The starting design was a helical minibinder of 93 residues, set against 2-isopropylmalate synthase from Bacillaceae (the sequence may be one domain of the enzyme).

Target: MKEKASLLDYRIQSVGAGRDALAQVYVKLNFGGVETSGRGLAQDVLEASAKAYLNAVNRVLYMEETKKVAVNG

Starting design: DNASNIDSPAYAAALRRGLRRATEKVLDRLPGASDEFKRRLRRMADPREDMSGEELMKRFIRILPALLAEEGPEVAERYARLMMEAMREALAQ

The binder's fourth helix lay across a target helix and the strands beside it, presenting M57, F60, I61, L64, P65 and L68. Binder M83, M84 and M87, in the fifth helix, gathered around target L46, while binder A3 and Y11 reached in from the first two helices. All structures and binding outcomes here were predicted, and none was measured.

## Position 11, phenylalanine

The first swap was Y to F at position 11. The tyrosine hydrogen-bonded to target D44 and the backbone of L46, and rested on V45. The variant ranked worse than the starting design, and its placement on the target was uncertain. Phenylalanine keeps the ring but lacks the hydroxyl, so lost hydrogen bonding was the likely cause.

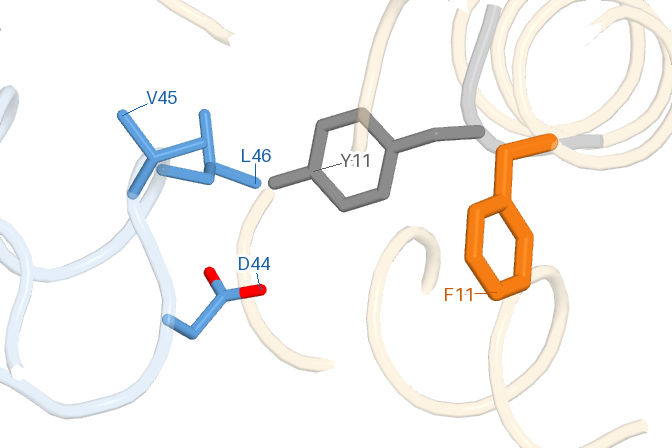
Y to F at position 11, laid onto the earlier pose by target D44, V45 and L46, with the old side chain gray, the new one orange and target residues blue. In every panel, a dashed line is a polar contact in that particular model; the text goes by what most predictions agree on, which may be fewer bonds.

## Position 70, aspartate

Binder E70 only grazed target K2. With E to D at position 70, the design ranked worse and could not be placed reliably. Aspartate has a shorter reach and suits helices less well, but so faint a contact did not explain the result.

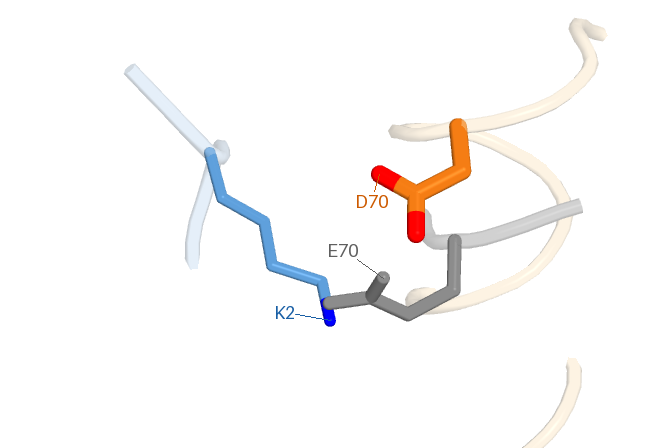
E to D at position 70, with target K2.

## Position 65, valine

Next came P to V at position 65, where the proline lay against target A5 and Y53. This variant ranked far better and became the running best.

The valine sat on target A5 and S6. Elsewhere, binder A69 formed a backbone-to-backbone hydrogen bond with target E3, binder I6 met target V45, and binder E77 met target L54. Proline lacks the amide hydrogen that helical bonding needs, so removing it probably let the fourth helix settle more favorably along the target.

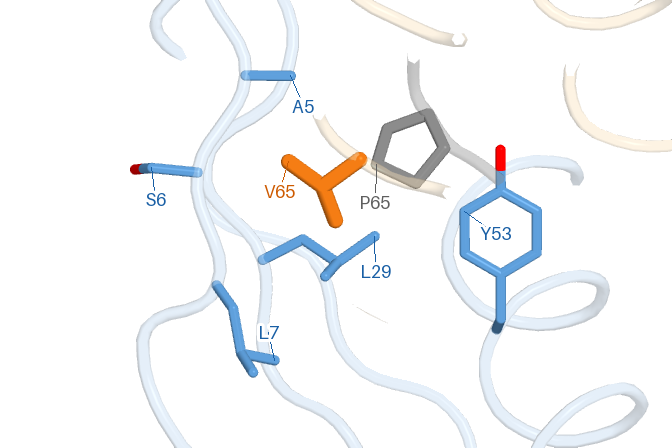
P to V at position 65, among target A5, S6, L7, L29 and Y53.

## Position 65, isoleucine

V to I at position 65 enlarged the side chain resting on target A5 and S6. The ranking was about the same, and valine stayed. Isoleucine touched target A5, L7 and L29, but the binder lost its backbone bond to target E3 and a salt bridge to target K2. Gains and losses may have balanced, with either residue relieving the constraint of proline.

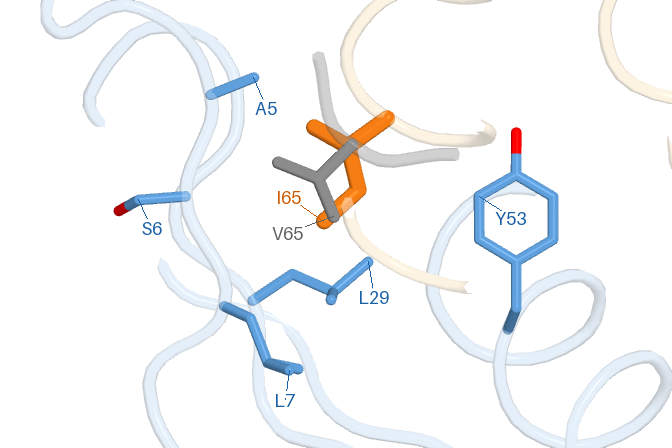
V to I at position 65, beside target A5, S6, L7 and L29.

## Position 11, glutamine

Y to Q at position 11 replaced the tyrosine bonded to target D44 and the L46 backbone. It ranked worse than the running best. Glutamine can form hydrogen bonds, yet it held no lasting contact with the target. Together with the phenylalanine result, this suggested that the site needed both the hydroxyl and the rigid ring that positioned it.

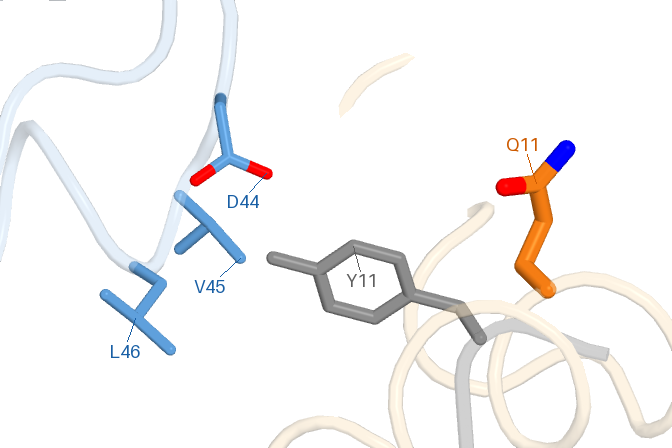
Y to Q at position 11, near target D44, V45 and L46.

## Position 77, histidine

Binder E77 leaned on target L54. Swapping E to H at position 77 left the ranking essentially unchanged, and glutamate was retained. Histidine touched the same leucine, so the negative charge seemed to matter little there.

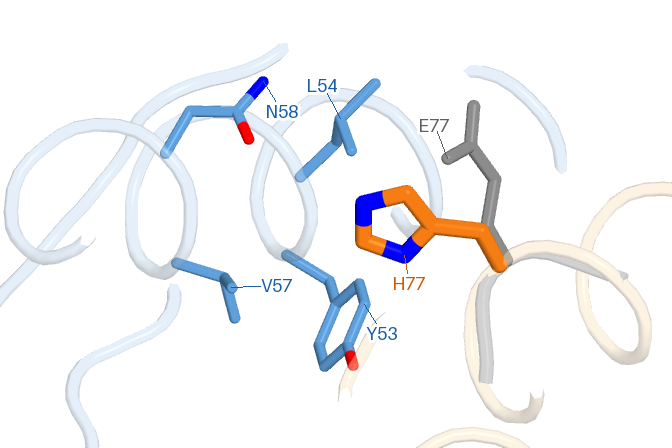
E to H at position 77, with target Y53, L54, V57 and N58.

## Position 64, isoleucine

L to I at position 64 reshaped a side chain that lay on target Y53. The variant ranked about level with the running best and was not carried forward. Isoleucine kept the contact, although binder M57 parted from target S49 and binder F60 from target A50. Either nonpolar shape apparently suited the aromatic ring.

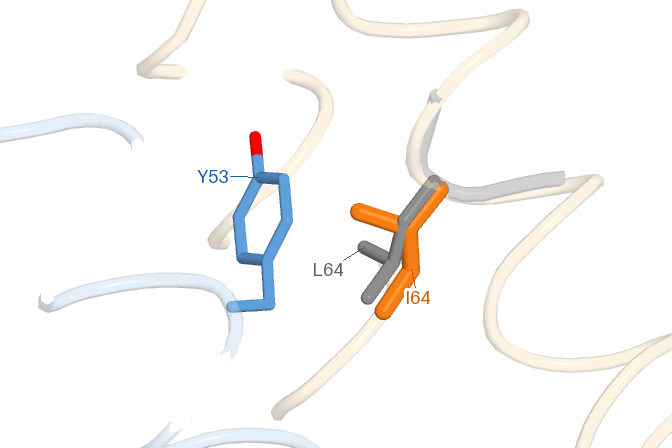
L to I at position 64, against target Y53.

## Position 57, tryptophan

Binder M57 touched target Y10, V45, L46 and S49. After M to W at position 57, the design ranked far worse, and no dependable binding arrangement emerged. The rigid double ring was probably too bulky for this spot between target strand and helix.

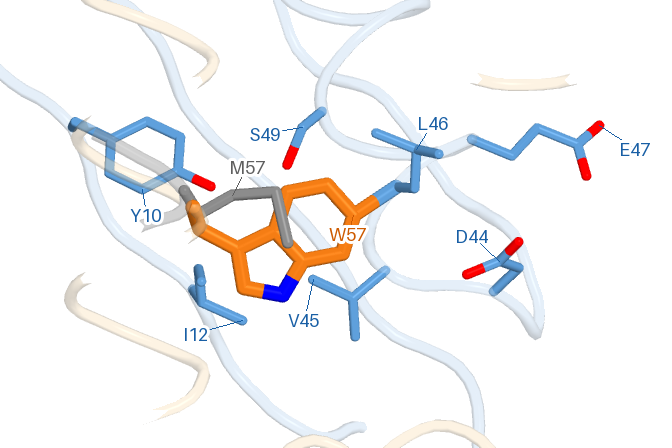
M to W at position 57, among target Y10, I12, V45, L46 and S49.

## Position 84, tryptophan

M to W at position 84 changed a residue that rested on target E47 in the running best. The result ranked far worse. Tryptophan spread over target D44, L46 and E47, but binder P73 and E77 left target L61 and L54, and the backbone bond to target E3 disappeared. The ring may have levered the fifth helix away, so broader local contact came at a distant cost.

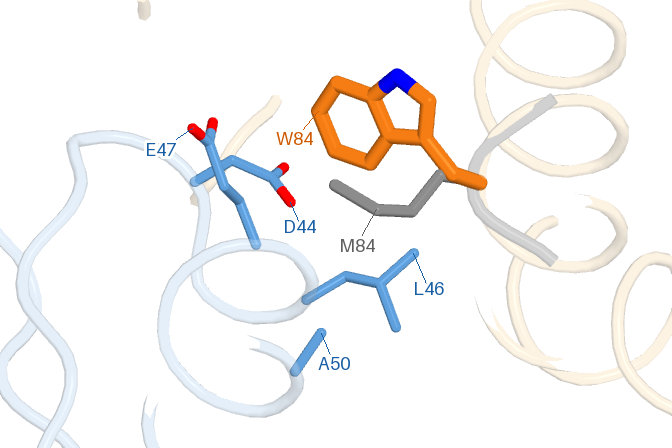
M to W at position 84, by target D44, L46, E47 and A50.

## Position 69, leucine

Binder A69 touched target A5 and shared a backbone hydrogen bond with target E3. The swap of A to L at position 69 ranked worse. Leucine still reached target A5, but the bond was gone. A small side chain probably allowed the two backbones to approach closely.

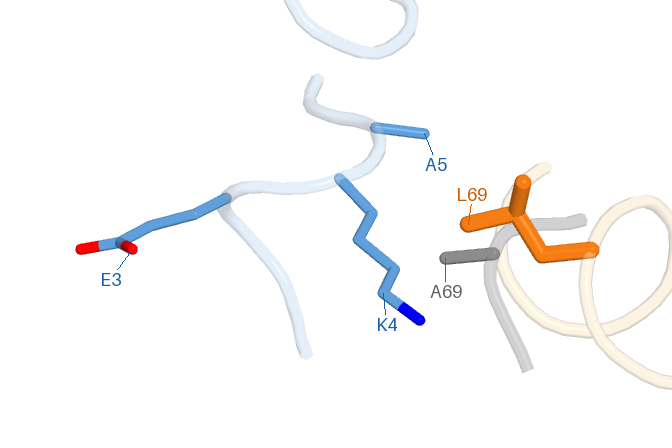
A to L at position 69, alongside target E3, K4 and A5.

## Position 68, isoleucine

L to I at position 68 altered a residue nestled among target A5, F31, Y53 and V57. This variant ranked worse. Isoleucine kept target Y53 and V57 but missed A5 and F31, and the backbone bond to target E3 was lost. Branching nearer the backbone, it seemed unable to fill the hollow as leucine had.

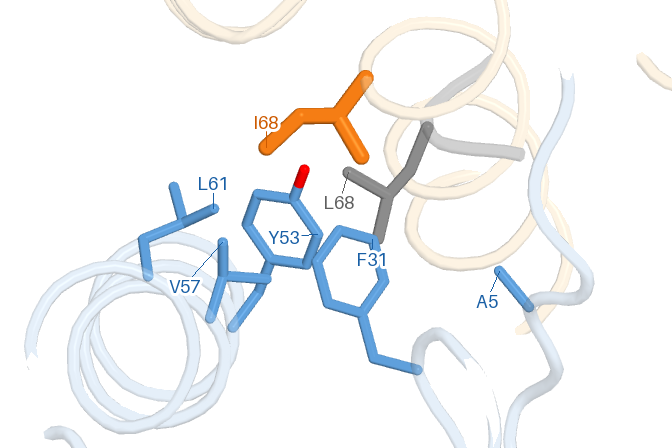
L to I at position 68, among target A5, F31, Y53, V57 and L61.

## Position 76, isoleucine

Binder A76 sat against target Y53. With A to I at position 76, the ranking became far worse. Isoleucine touched target L54 as well as Y53, while binder V65, A69 and E70 lost their contacts with target S6, E3 and K2, respectively. The extra bulk likely acted as a wedge and shifted the binder.

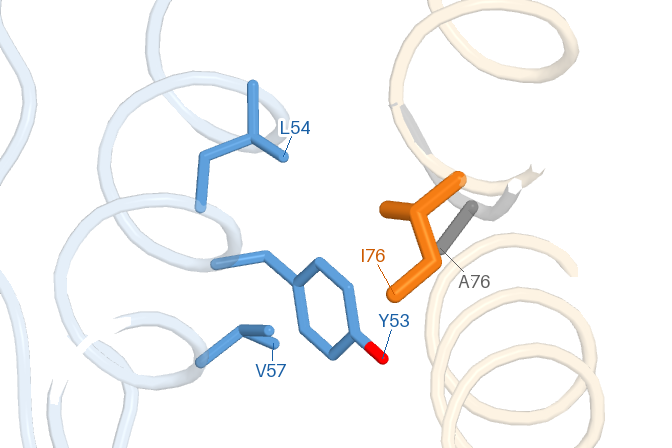
A to I at position 76, with the old binder laid onto the new pose by target Y53, L54 and V57.

## Position 83, tryptophan

M to W at position 83 replaced one of the methionines around target L46. It ranked worse than the running best. Tryptophan still met that leucine, but binder M57 lost target V45 and S49, and binder F60 lost target A50. Flexible methionine presumably fitted this cluster with less disturbance to its neighbors.

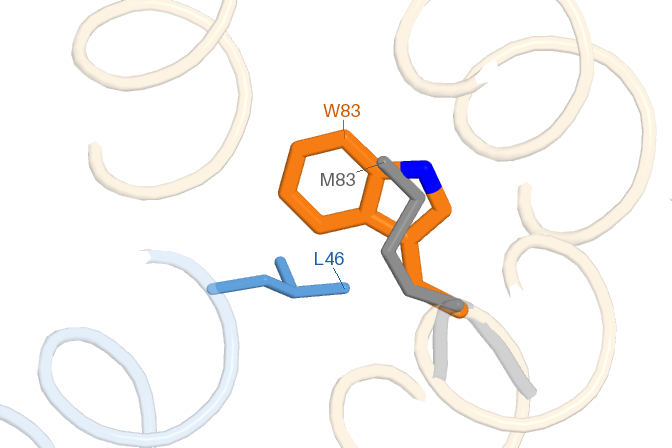
M to W at position 83, next to target L46.

## Position 61, alanine

Binder I61 spanned target L7, Y10 and S49. Trimming it, I to A at position 61, gave a variant that ranked worse. Alanine reached only target Y10. Binder F60 and V65 picked up target S49 and L7, but this apparently did not make up for the missing nonpolar volume.

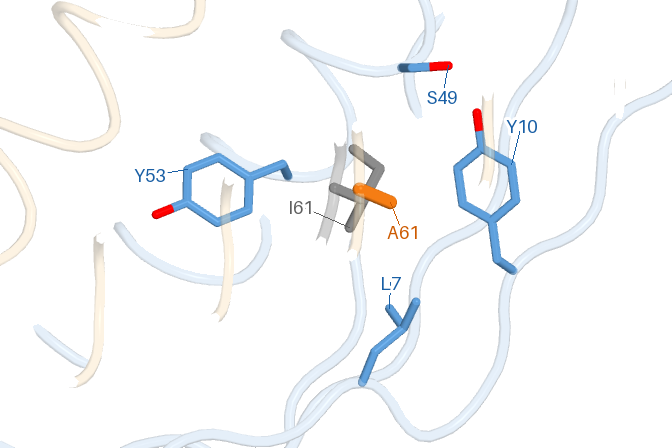
I to A at position 61, with target L7, Y10, S49 and Y53.

## Position 64, arginine

L to R at position 64 brought a charge to the site facing target Y53. The design ranked worse. Arginine still lay on the ring, but binder I61 lost target S49 and the backbone bond to target E3 vanished. Since isoleucine had been tolerated, the likely trouble was fitting a long, charged side chain into nonpolar surroundings.

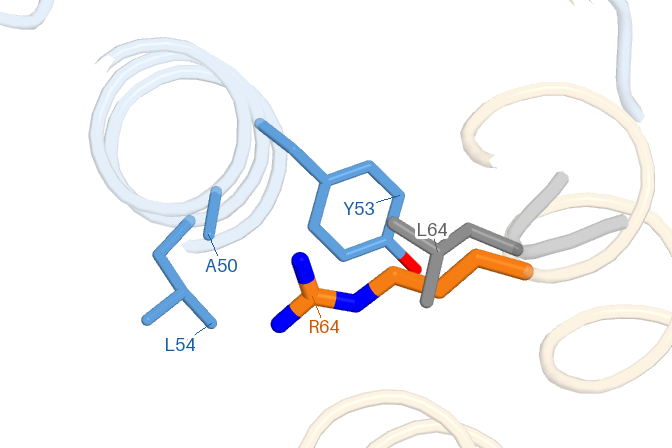
L to R at position 64, near target A50, Y53 and L54.

## Position 57, alanine

M to A at position 57 shortened the side chain touching target Y10, V45, L46 and S49. The variant ranked better and became the running best.

Alanine kept only target Y10, while binder L15 now met target L46 and binder K58 met target L7. Read with the tryptophan result, this suggested a crowded site where even methionine hindered the approach of other binder residues.

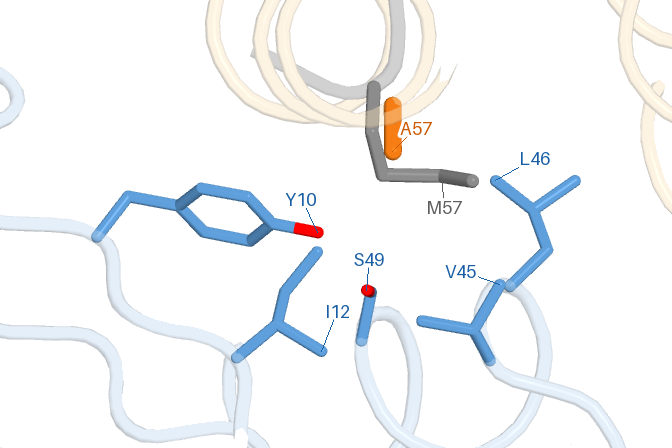
M to A at position 57, among target Y10, I12, V45, L46 and S49.

## Position 61, methionine

I to M at position 61 again changed the residue against target L7, Y10 and S49. The ranking hardly moved, and isoleucine stayed. Methionine kept target Y10 and S49 and traded L7 for V27. Given the alanine result, nonpolar volume seemed to count for more here than exact shape.

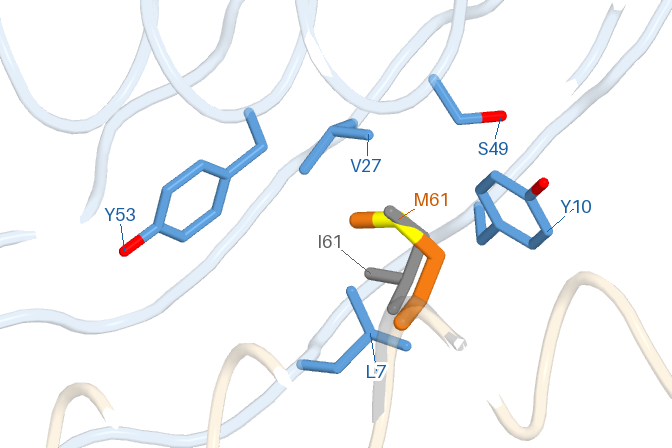
I to M at position 61, with target L7, Y10, V27, S49 and Y53.

## The resulting design

The best design overall carried P to V at position 65 and M to A at position 57. It ranked far better than the start, and its interface was predicted with confidence.

Final design: DNASNIDSPAYAAALRRGLRRATEKVLDRLPGASDEFKRRLRRMADPREDMSGEELAKRFIRILVALLAEEGPEVAERYARLMMEAMREALAQ

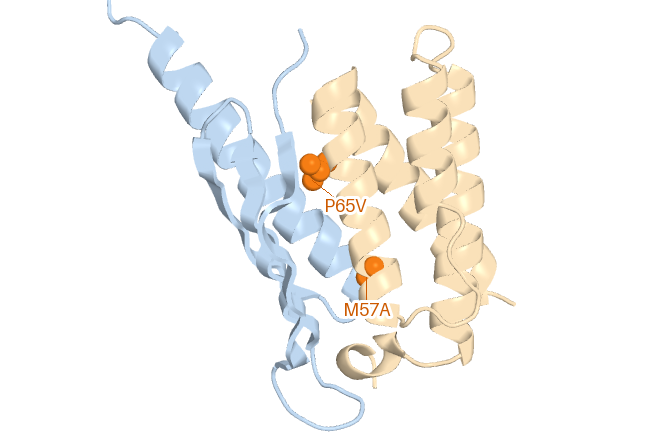
The whole final complex, with the target pale blue, the binder pale orange and the side chains that differ from the start as orange spheres.

## What this target wanted

The predictions favored a largely nonpolar fourth helix fitted between the target's helix and strands. On the binder, that meant isoleucine or methionine at 61, leucine or isoleucine at 64 against target Y53, valine or isoleucine at 65, and leucine at 68 reaching target F31. They also favored a nonpolar cluster around target L46, with methionines at binder 83 and 84 joined by the untested L15, F60 and M87. Binder Y11 supplied the polar anchor to target D44 and the L46 backbone. Glutamate was preferred to aspartate at binder 70, near target K2, while binder 77 also tolerated histidine.

At binder positions 57, 69 and 76, the predictions favored alanine over the larger residues tried. They argued against proline at 65, arginine at 64, alanine at 61, isoleucine at 68, and tryptophan at 57, 83 or 84. Extra bulk tended to lower predicted binding where it appeared to unseat the rest of the interface.